# Reading an antibody interface on a bacterial transcriptional regulator

The target is a transcriptional regulatory protein from Lactobacillales, possibly just one domain of it. The site is a helix with both oily and polar side chains, together with the loops beside it.

Target sequence: AATNILIVEDDPMVQFIHRNYLEKIGTFDTIYSSETIADAKKLLASRSIQLVLLAIRLKDGNGIDFLTDLRRTKQTVDVILITAANEVNIVNDALHLGVIDYLIKPFTLERFEKSIQRYRTK

The binder is an antibody Fv, made of heavy chain (HC) and light chain (LC) variable domains.

Starting design: VH: QVQLQESGPGLVKPSQTLSLTCSFSGFSLSSSIIIIGWIRQPSGKGLEWLAHILNNDKKLYNPSLKSRLTISKDTSKNQVSLKITSVTAADTAVYFCARLDEESLALDSWGQGTLVTVSS VL: DIQMTQSTSSLSASVGDRVTITCRASQSIGSYLNWYQQKPGKAVKLLIYWANRLQSGVPSRFSGSGSGTDYTLTISSLQQEDFATYFCQQTSSHPYTFGQGTKLEIK

The two are predicted to dock like this:
């Protein structure tokens, strides 16, 4: 089955690095990117996406609020959260929304691979 | 061993375009993203990031200088170039190229720098 | 833009001293903090990344600490070759920015 991923991240260097990590892991079909929550909503509405890599702080809002809205509208897309260390309390609140994993920046490729493997074996 | 070497004109007159070239070697395509950046340092002053260029030709510029900067690459020559248009004395600096490591987000290999003086 | 401040521009020390150089960010940078060493006529050298990780080939007398907005580079027993200028840099968000540098001079 197709596995399409959406990276939601407002830093283009980080978007590029995460895309390259996914390409090194392989076995994904299409990797979409969005710098904003607004564009992420458009992509989720118009494309088949199975996994979202979601940053918590974005140009146009909070990624946790976005995840909350997704769950309220019964969208069950799998989510891996990408967070900073000073946002751990925010992540704890989000765990009840059903996420595959959360990654605390900075992290290694090895840690990123483990998070992807959790998605694959769920 | 990753090695980077800057080359530049040494002296440039005001209002002209400053062109810099970074030549690099020792890079393994199978294990790395190539991210090359330019940083400058005016005499007795701090370091200022100018631009990065990524493998996929994505370019990132310092917003304060964006209108005057052009970064490009020539993969056949293992070179990255930077152009700065309409130079003034404020552009007098030592110019460095460096590799940004994609995992650490640190500039882990630097060239030795090349001095560019903008003077009439 | 995130501003990086090194409050001390110059400090004097003797071989064998323990030296601490500080760096403050204008907002939290999540440990995306690098330390570099600069000597005249030589390429700039990465010392520390992720605030406290020692770059390969860097002597163990160098260490980094800190979190959030406040970061420190420590040289536990200063050697002759350590007299240089030290810069911090944040890579939490673009534009990536440097502190203005701290010159370490022989006393």
């Amino acid at each position: 089955a197709a596995t399409n991923i959406l990276i939601v991240e407002d830093d283009p260097m980080v978007q590029f690095i995460h895309r390259n990590y996914l390409e090194k892991i392989g076995t994904f079909d299409t990797i979409y990117s969005s710098e904003t929550i607004a564009d992420a909503k458009k992509l989720l509405a118009s494309r088949s996406i199975q996994l979202v890599l979601l940053a918590i702080r974005l140009k146009d809002g909070n990624g946790i609020d976005f995840l909350t809205d997704l769950r309220r509208t019964k969208q069950t897309v799998d989510v891996i959260l990408i967070t900073a260390a000073n946002e751990v309390n925010i992540v704890n609140d989000a765990l009840h929304l059903g996420v595959i994993d959360y990654l605390i920046k900075p992290f290694t490729l090895e840690r990123f691979e483990k998070s992807i493997q959790r998605y694959r074996t769920k | 061993q990753v090695q980077l070497q800057e080359s530049g004109p040494g002296l440039v007159k005001p209002s002209q375009t400053l062109s810099l070239t970074c030549s690099f070697s020792g890079f393994s395509l199978s294990s790395s993203i190539i991210i090359i950046g330019w940083i400058r340092q005016p005499s007795g002053k701090g370091l200022e990031w100018l631009a990065h260029i990524l493998n996929n030709d994505k370019k990132l510029y310092n917003p304060s200088l964006k209108s005057r900067l052009t970064i490009s690459k020539d993969t056949s020559k293992n070179q990255v170039s930077l152009k700065i248009t309409s130079v003034t004395a404020a552009d007098t600096a030592v110019y460095f190229c460096a590799r940004l490591d994609e995992e650490s987000l640190a500039l882990d290999s630097w060239g030795q720098g090349t001095l560019v003086t903008v003077s009439s | 833009d995130i501003q990086m401040t090194q409050s001390t521009s110059s400090l004097s020390a003797s071989v064998g001293d323990r030296v601490t150089i500080t760096c403050r960010a204008s907002q939290s940078i999540g440990s995306y903090l690098n330390w570099y060493q600069q000597k005249p006529g030589k390429a700039v050298k990465l010392l520390i990344y992720w605030a406290n990780r020692l770059q390969s080939g860097v002597p163990s007398r160098f260490s980094g600490s800190g979190s959030g907005t406040d970061y420190t580079l420590t040289i536990s027993s200063l050697q002759q070759e350590d007299f240089a200028t030290y810069f911090c840099q944040q890579t939490s968000s673009h534009p990536y920015t440097f502190g203005q540098g701290t010159k370490l001079e022989i006393k």

Numbering runs sequentially along each chain and follows no antibody scheme. The helix includes target residues P12 to K24, and the loops contribute D11, A84 to N86, and K105 to T108.

Every structure and effect described here is computed, not measured. Each mutant carries one substitution and is compared with the parent, the best design so far.

## The light chain loops

LC G30N, in CDR-L1, is expected to make little difference. The glycine only grazes target K105 and P106, while the asparagine rests against target A84. Elsewhere, HC E102 loses its contact with target I17. The gain and loss may offset each other, and the parent keeps its glycine.

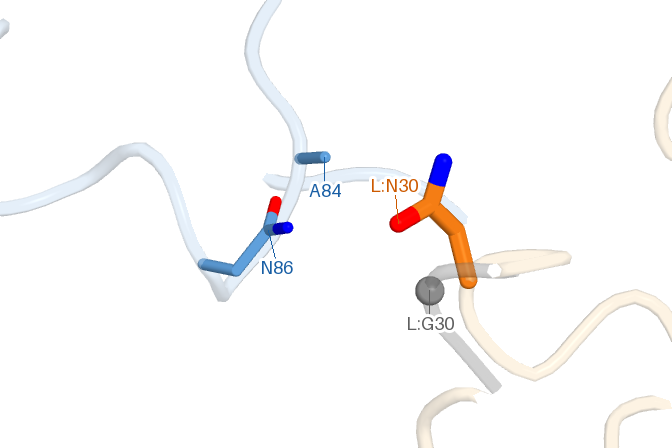
LC G30N beside target A84 and N86, with the old side chain in gray, the new one in orange and target residues in blue. In every panel, a dashed line is a polar contact in that particular model; the text goes by what most predictions agree on, which may be fewer bonds.

LC Y96R, in CDR-L3, is expected to hurt badly. The tyrosine lies against target M13, near the start of the helix. With arginine, the antibody cannot be placed reliably on the target, so there are no new contacts to read. A flexible, charged side chain is plausibly a poor substitute for a ring next to methionine.

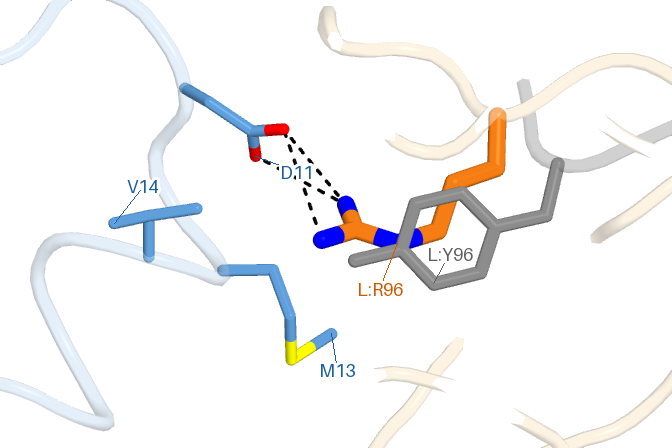
LC Y96R with target D11, M13 and V14.

## The acidic pair in CDR-H3

A large loss is predicted for HC E102L. The glutamate touches target I17 and forms a salt bridge with target K24, whereas the leucine mutant has no dependable placement. Leucine can offer neither a charge nor a side-chain hydrogen bond, which suggests that this position needs a polar group.

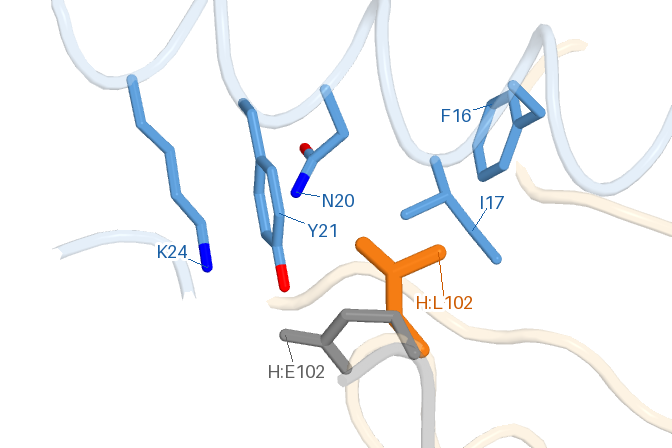
HC E102L among target F16, I17, N20, Y21 and K24.

Next door, HC E103Q is expected to help greatly, and this mutant becomes the parent. The glutamate sits against target T108 and hydrogen-bonds to the backbone of target L109. Glutamine, similar in size but neutral, keeps only the T108 contact.

The antibody also shifts on the target. HC I33 reaches target Y21, and HC I35 and L54 meet target I17. In exchange, HC I35 and N56 leave target F16, and HC E102 gives up its salt bridge to target K24, so that bridge is evidently dispensable. Removing the charge at HC 103 may let the heavy chain settle more favorably along the helix.

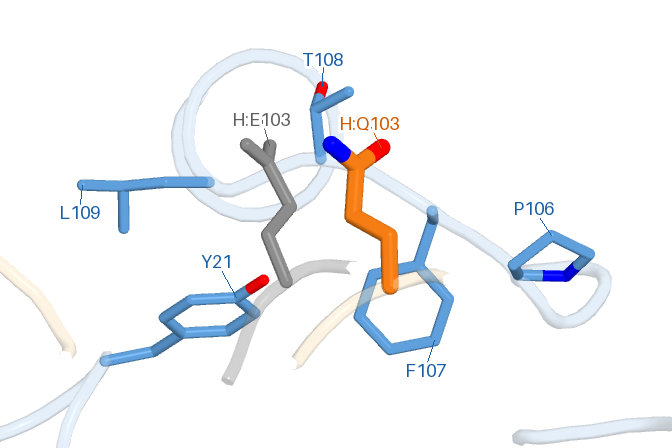
HC E103Q near target Y21 and the loop from P106 to L109.

## Around the helix and its neighboring loops

HC L60I, in CDR-H2, is expected to hurt severely. The leucine nestles against target P12, M13 and F16, and with isoleucine the binding arrangement becomes uncertain. The two residues are equal in size and similarly oily, so shape is the likely issue: isoleucine branches closer to the backbone and may not fit the same space.

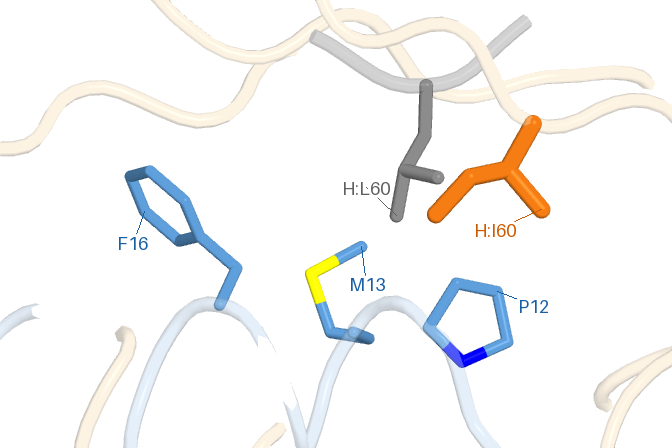
HC L60I facing target P12, M13 and F16.

LC Y32N, in CDR-L1, is expected neither to help nor to hurt, and it is not kept. In the current parent, the tyrosine leans on target A84. The smaller asparagine finds no consistent partner, and LC W50 loses touch with target K105. These contacts seem to contribute little.

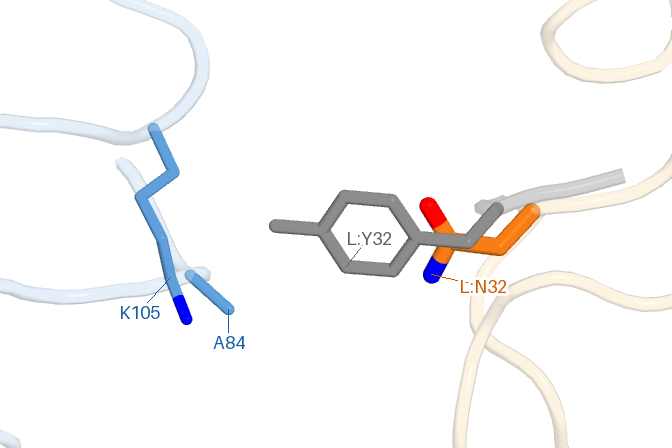
LC Y32N near target A84 and K105.

For HC I33F, in CDR-H1, the prediction is much worse. The isoleucine fits against target N20 and Y21, but the mutant yields no trustworthy complex. Phenylalanine preserves the hydrophobic character, so its larger, rigid ring may simply be too much to fit beside the helix.

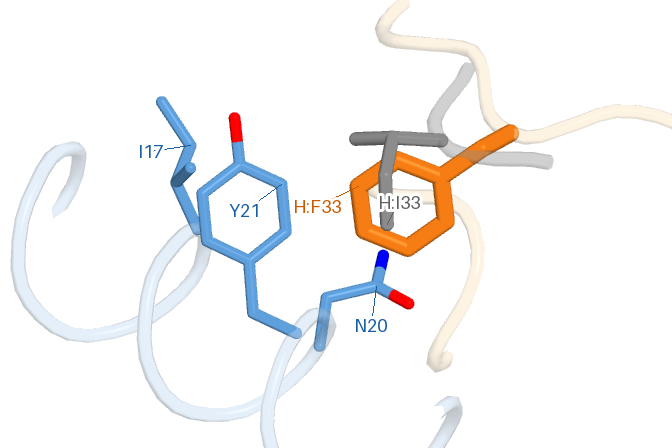
HC I33F laid onto the parent's pose, with target I17, N20 and Y21.

LC Y96I is also expected to hurt a great deal. In this parent, the tyrosine contacts target D11 and M13 and makes a hydrogen bond to D11. Isoleucine leaves the antibody's position unresolved. It has neither the ring's reach nor the hydroxyl, which suggests that being hydrophobic is not enough here.

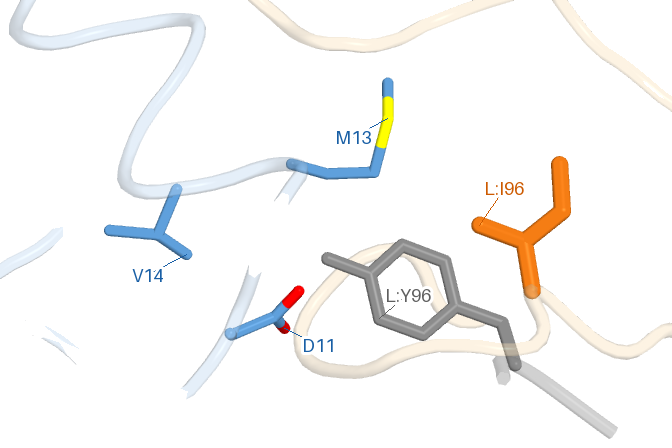
LC Y96I with target D11, M13 and V14.

HC N55Y, in CDR-H2, carries a heavy predicted cost. The asparagine hydrogen-bonds to target N20. Tyrosine does too, and adds packing against target F16 and N20, while LC Y32 picks up target K105 and P106. However, HC I33 loses target N20 and Y21, and HC I35 loses target I17. The bulky ring appears to gain its contacts at the expense of more valuable ones in CDR-H1.

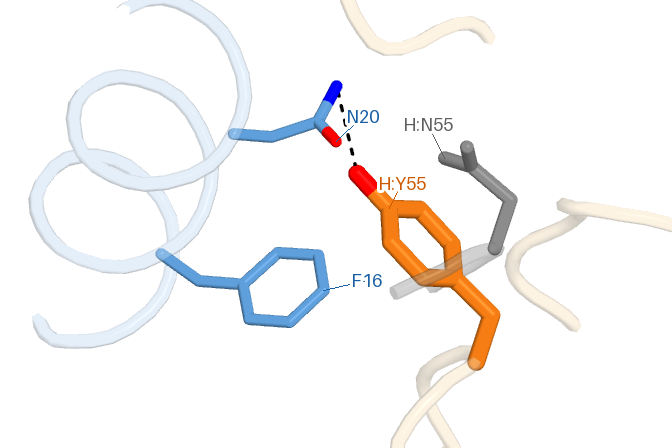
HC N55Y beside target F16 and N20.

## CDR-H3 and the light chain rim

HC E102D is expected to help, and it joins HC E103Q in the new parent. The glutamate lies against target I17 and Y21. Aspartate keeps both contacts and adds a hydrogen bond to Y21. It carries the same charge on a side chain one carbon shorter, which probably puts the carboxylate at a better distance from the tyrosine's hydroxyl.

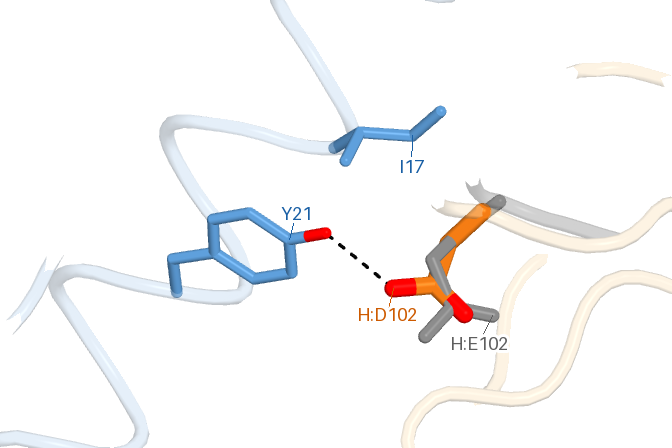
HC E102D with target I17 and Y21.

On this new background, LC G30N again leaves the prediction about where it was. The glycine now just brushes target N86, and the asparagine makes no lasting contact. The position looks peripheral in both parents, and glycine stays.

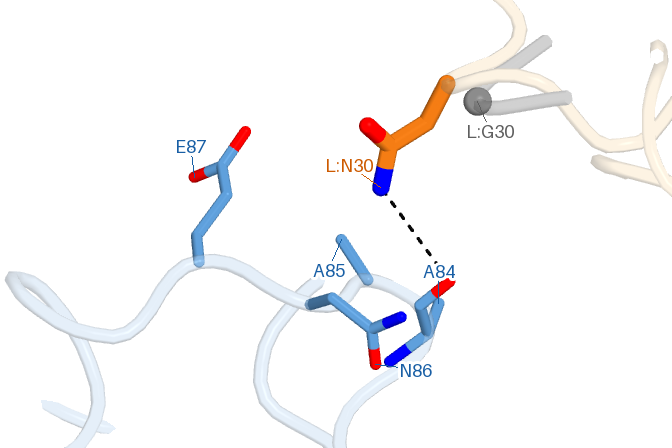
LC G30N beside target A84, A85, N86 and E87.

HC L105Y, in CDR-H3, is expected to hurt sharply. The leucine makes only light contact with target M13, V14 and I17, and tyrosine presses more fully against V14 and I17. Meanwhile CDR-H2 loosens: HC L54 loses target I17, and both the HC N55 hydrogen bond and the HC N56 contact with target N20 disappear. The extra bulk may nudge the helix away from that loop, so a lightly touching residue does not always signal room to grow.

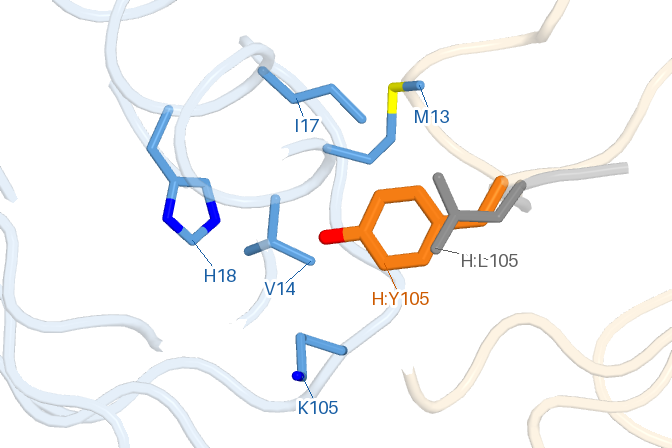
HC L105Y among target M13, V14, I17, H18 and K105.

No real change is expected from HC Q103V, so the parent keeps glutamine. Both side chains rest on target F107 and T108, and in the mutant HC K58 gains a contact with target R19. Since valine does about as well, the earlier benefit at this position probably owes more to removing the acid than to adding an amide.

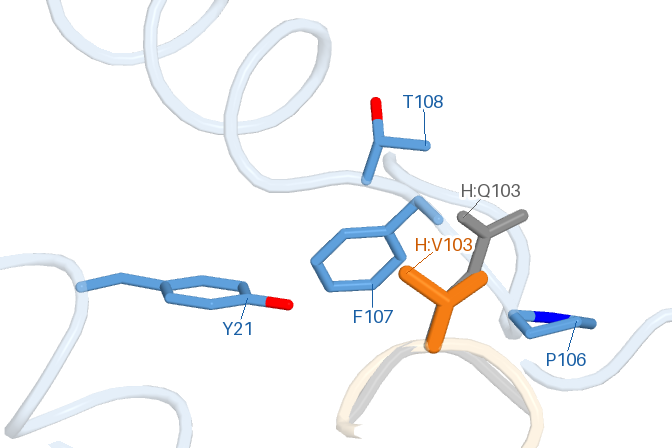
HC Q103V near target Y21, P106, F107 and T108.

## The polar contacts of CDR-L3 and CDR-H2

LC Y96R, now made on the current parent, is again expected to hurt badly. This time the contacts can be read: arginine stays against target M13 and replaces the tyrosine's hydrogen bond and packing at target D11 with a salt bridge. Yet HC L54 parts from target I17, and HC N55 and N56 from target N20. An attractive charge pair apparently cannot make up for a poorer fit across the helix.

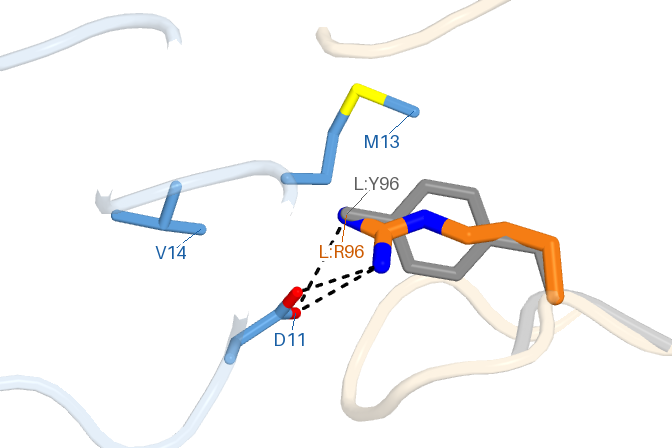
LC Y96R alongside target D11, M13 and V14.

LC Y96P brings another large predicted loss. Proline keeps none of the tyrosine's hold on target D11 and M13, and the antibody moves. HC I33 and I35 gain target F16, and HC D102 hydrogen-bonds to target N20, but HC I33 loses target Y21, and HC I35 and L54 lose target I17. Those are the very contacts gained with HC E103Q, which suggests that the light chain tyrosine helps position the heavy chain too.

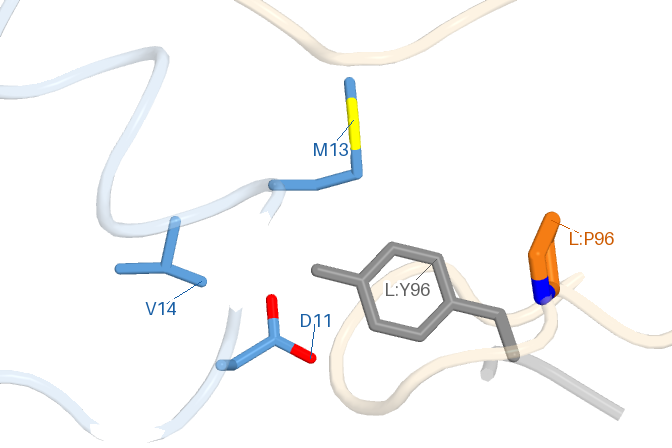
LC Y96P with target D11, M13 and V14.

HC N55S is expected to be roughly neutral and is not carried forward. Serine hydrogen-bonds to target N20 just as asparagine does. Tyrosine also makes that bond but fares far worse, so the position seems to need a side chain that is small as well as polar.

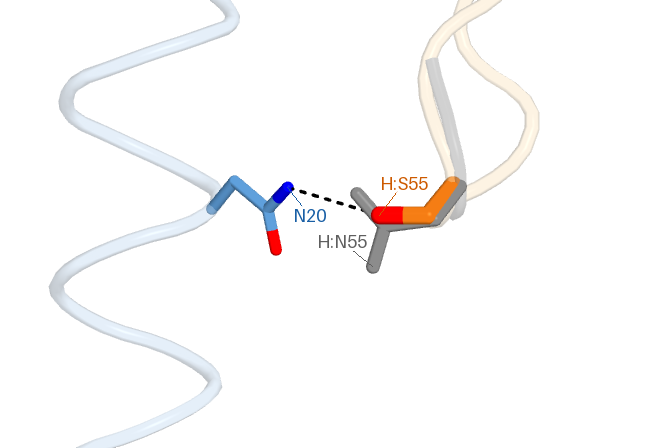
HC N55S beside target N20.

## The whole interface

The best design overall carries HC E102D and HC E103Q, with an unchanged light chain. It is predicted to be far better than the starting design, and its interface is modelled with confidence.

Final design: VH: QVQLQESGPGLVKPSQTLSLTCSFSGFSLSSSIIIIGWIRQPSGKGLEWLAHILNNDKKLYNPSLKSRLTISKDTSKNQVSLKITSVTAADTAVYFCARLDDQSLALDSWGQGTLVTVSS VL: DIQMTQSTSSLSASVGDRVTITCRASQSIGSYLNWYQQKPGKAVKLLIYWANRLQSGVPSRFSGSGSGTDYTLTISSLQQEDFATYFCQQTSSHPYTFGQGTKLEIK

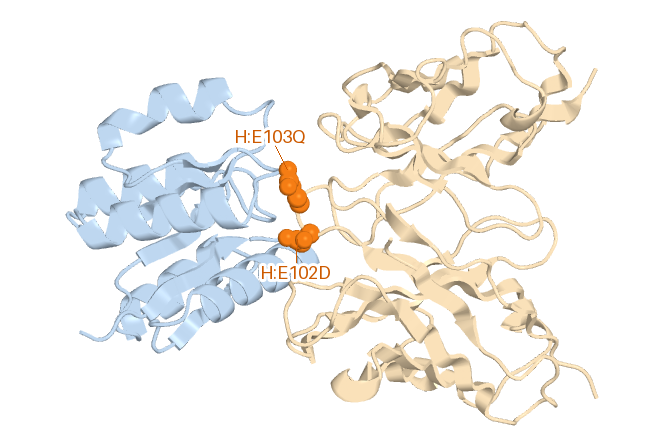
The final complex, with the target in pale blue, the binder in pale orange, and the side chains from HC E102D and E103Q as orange spheres.

## What this target wants from a binder

The predictions favor a closely fitted hydrophobic surface along the helix. HC L60 covers target P12, M13 and F16, HC I35 and L54 meet target I17, and HC I33 lies against target N20 and Y21. Shape appears to matter, with leucine preferred over isoleucine at HC 60, and aliphatic side chains over the aromatic ones tried at HC 33 and 105.

Around that core, they favor well-placed polar groups: tyrosine at LC 96 for target D11 and M13, a short acid at HC 102 for target Y21, and asparagine or serine at HC 55 for target N20. HC 103, against target F107 and T108, does better uncharged, as either glutamine or valine. LC 30 and 32 tolerate asparagine but gain nothing from it.

The changes to avoid, by these predictions, are replacing LC Y96, putting leucine at HC 102, leaving glutamate at HC 103, and adding bulky rings beside the helix. A new local contact, even a salt bridge, looks like a poor trade when the heavy chain loses contacts with target I17, N20 or Y21.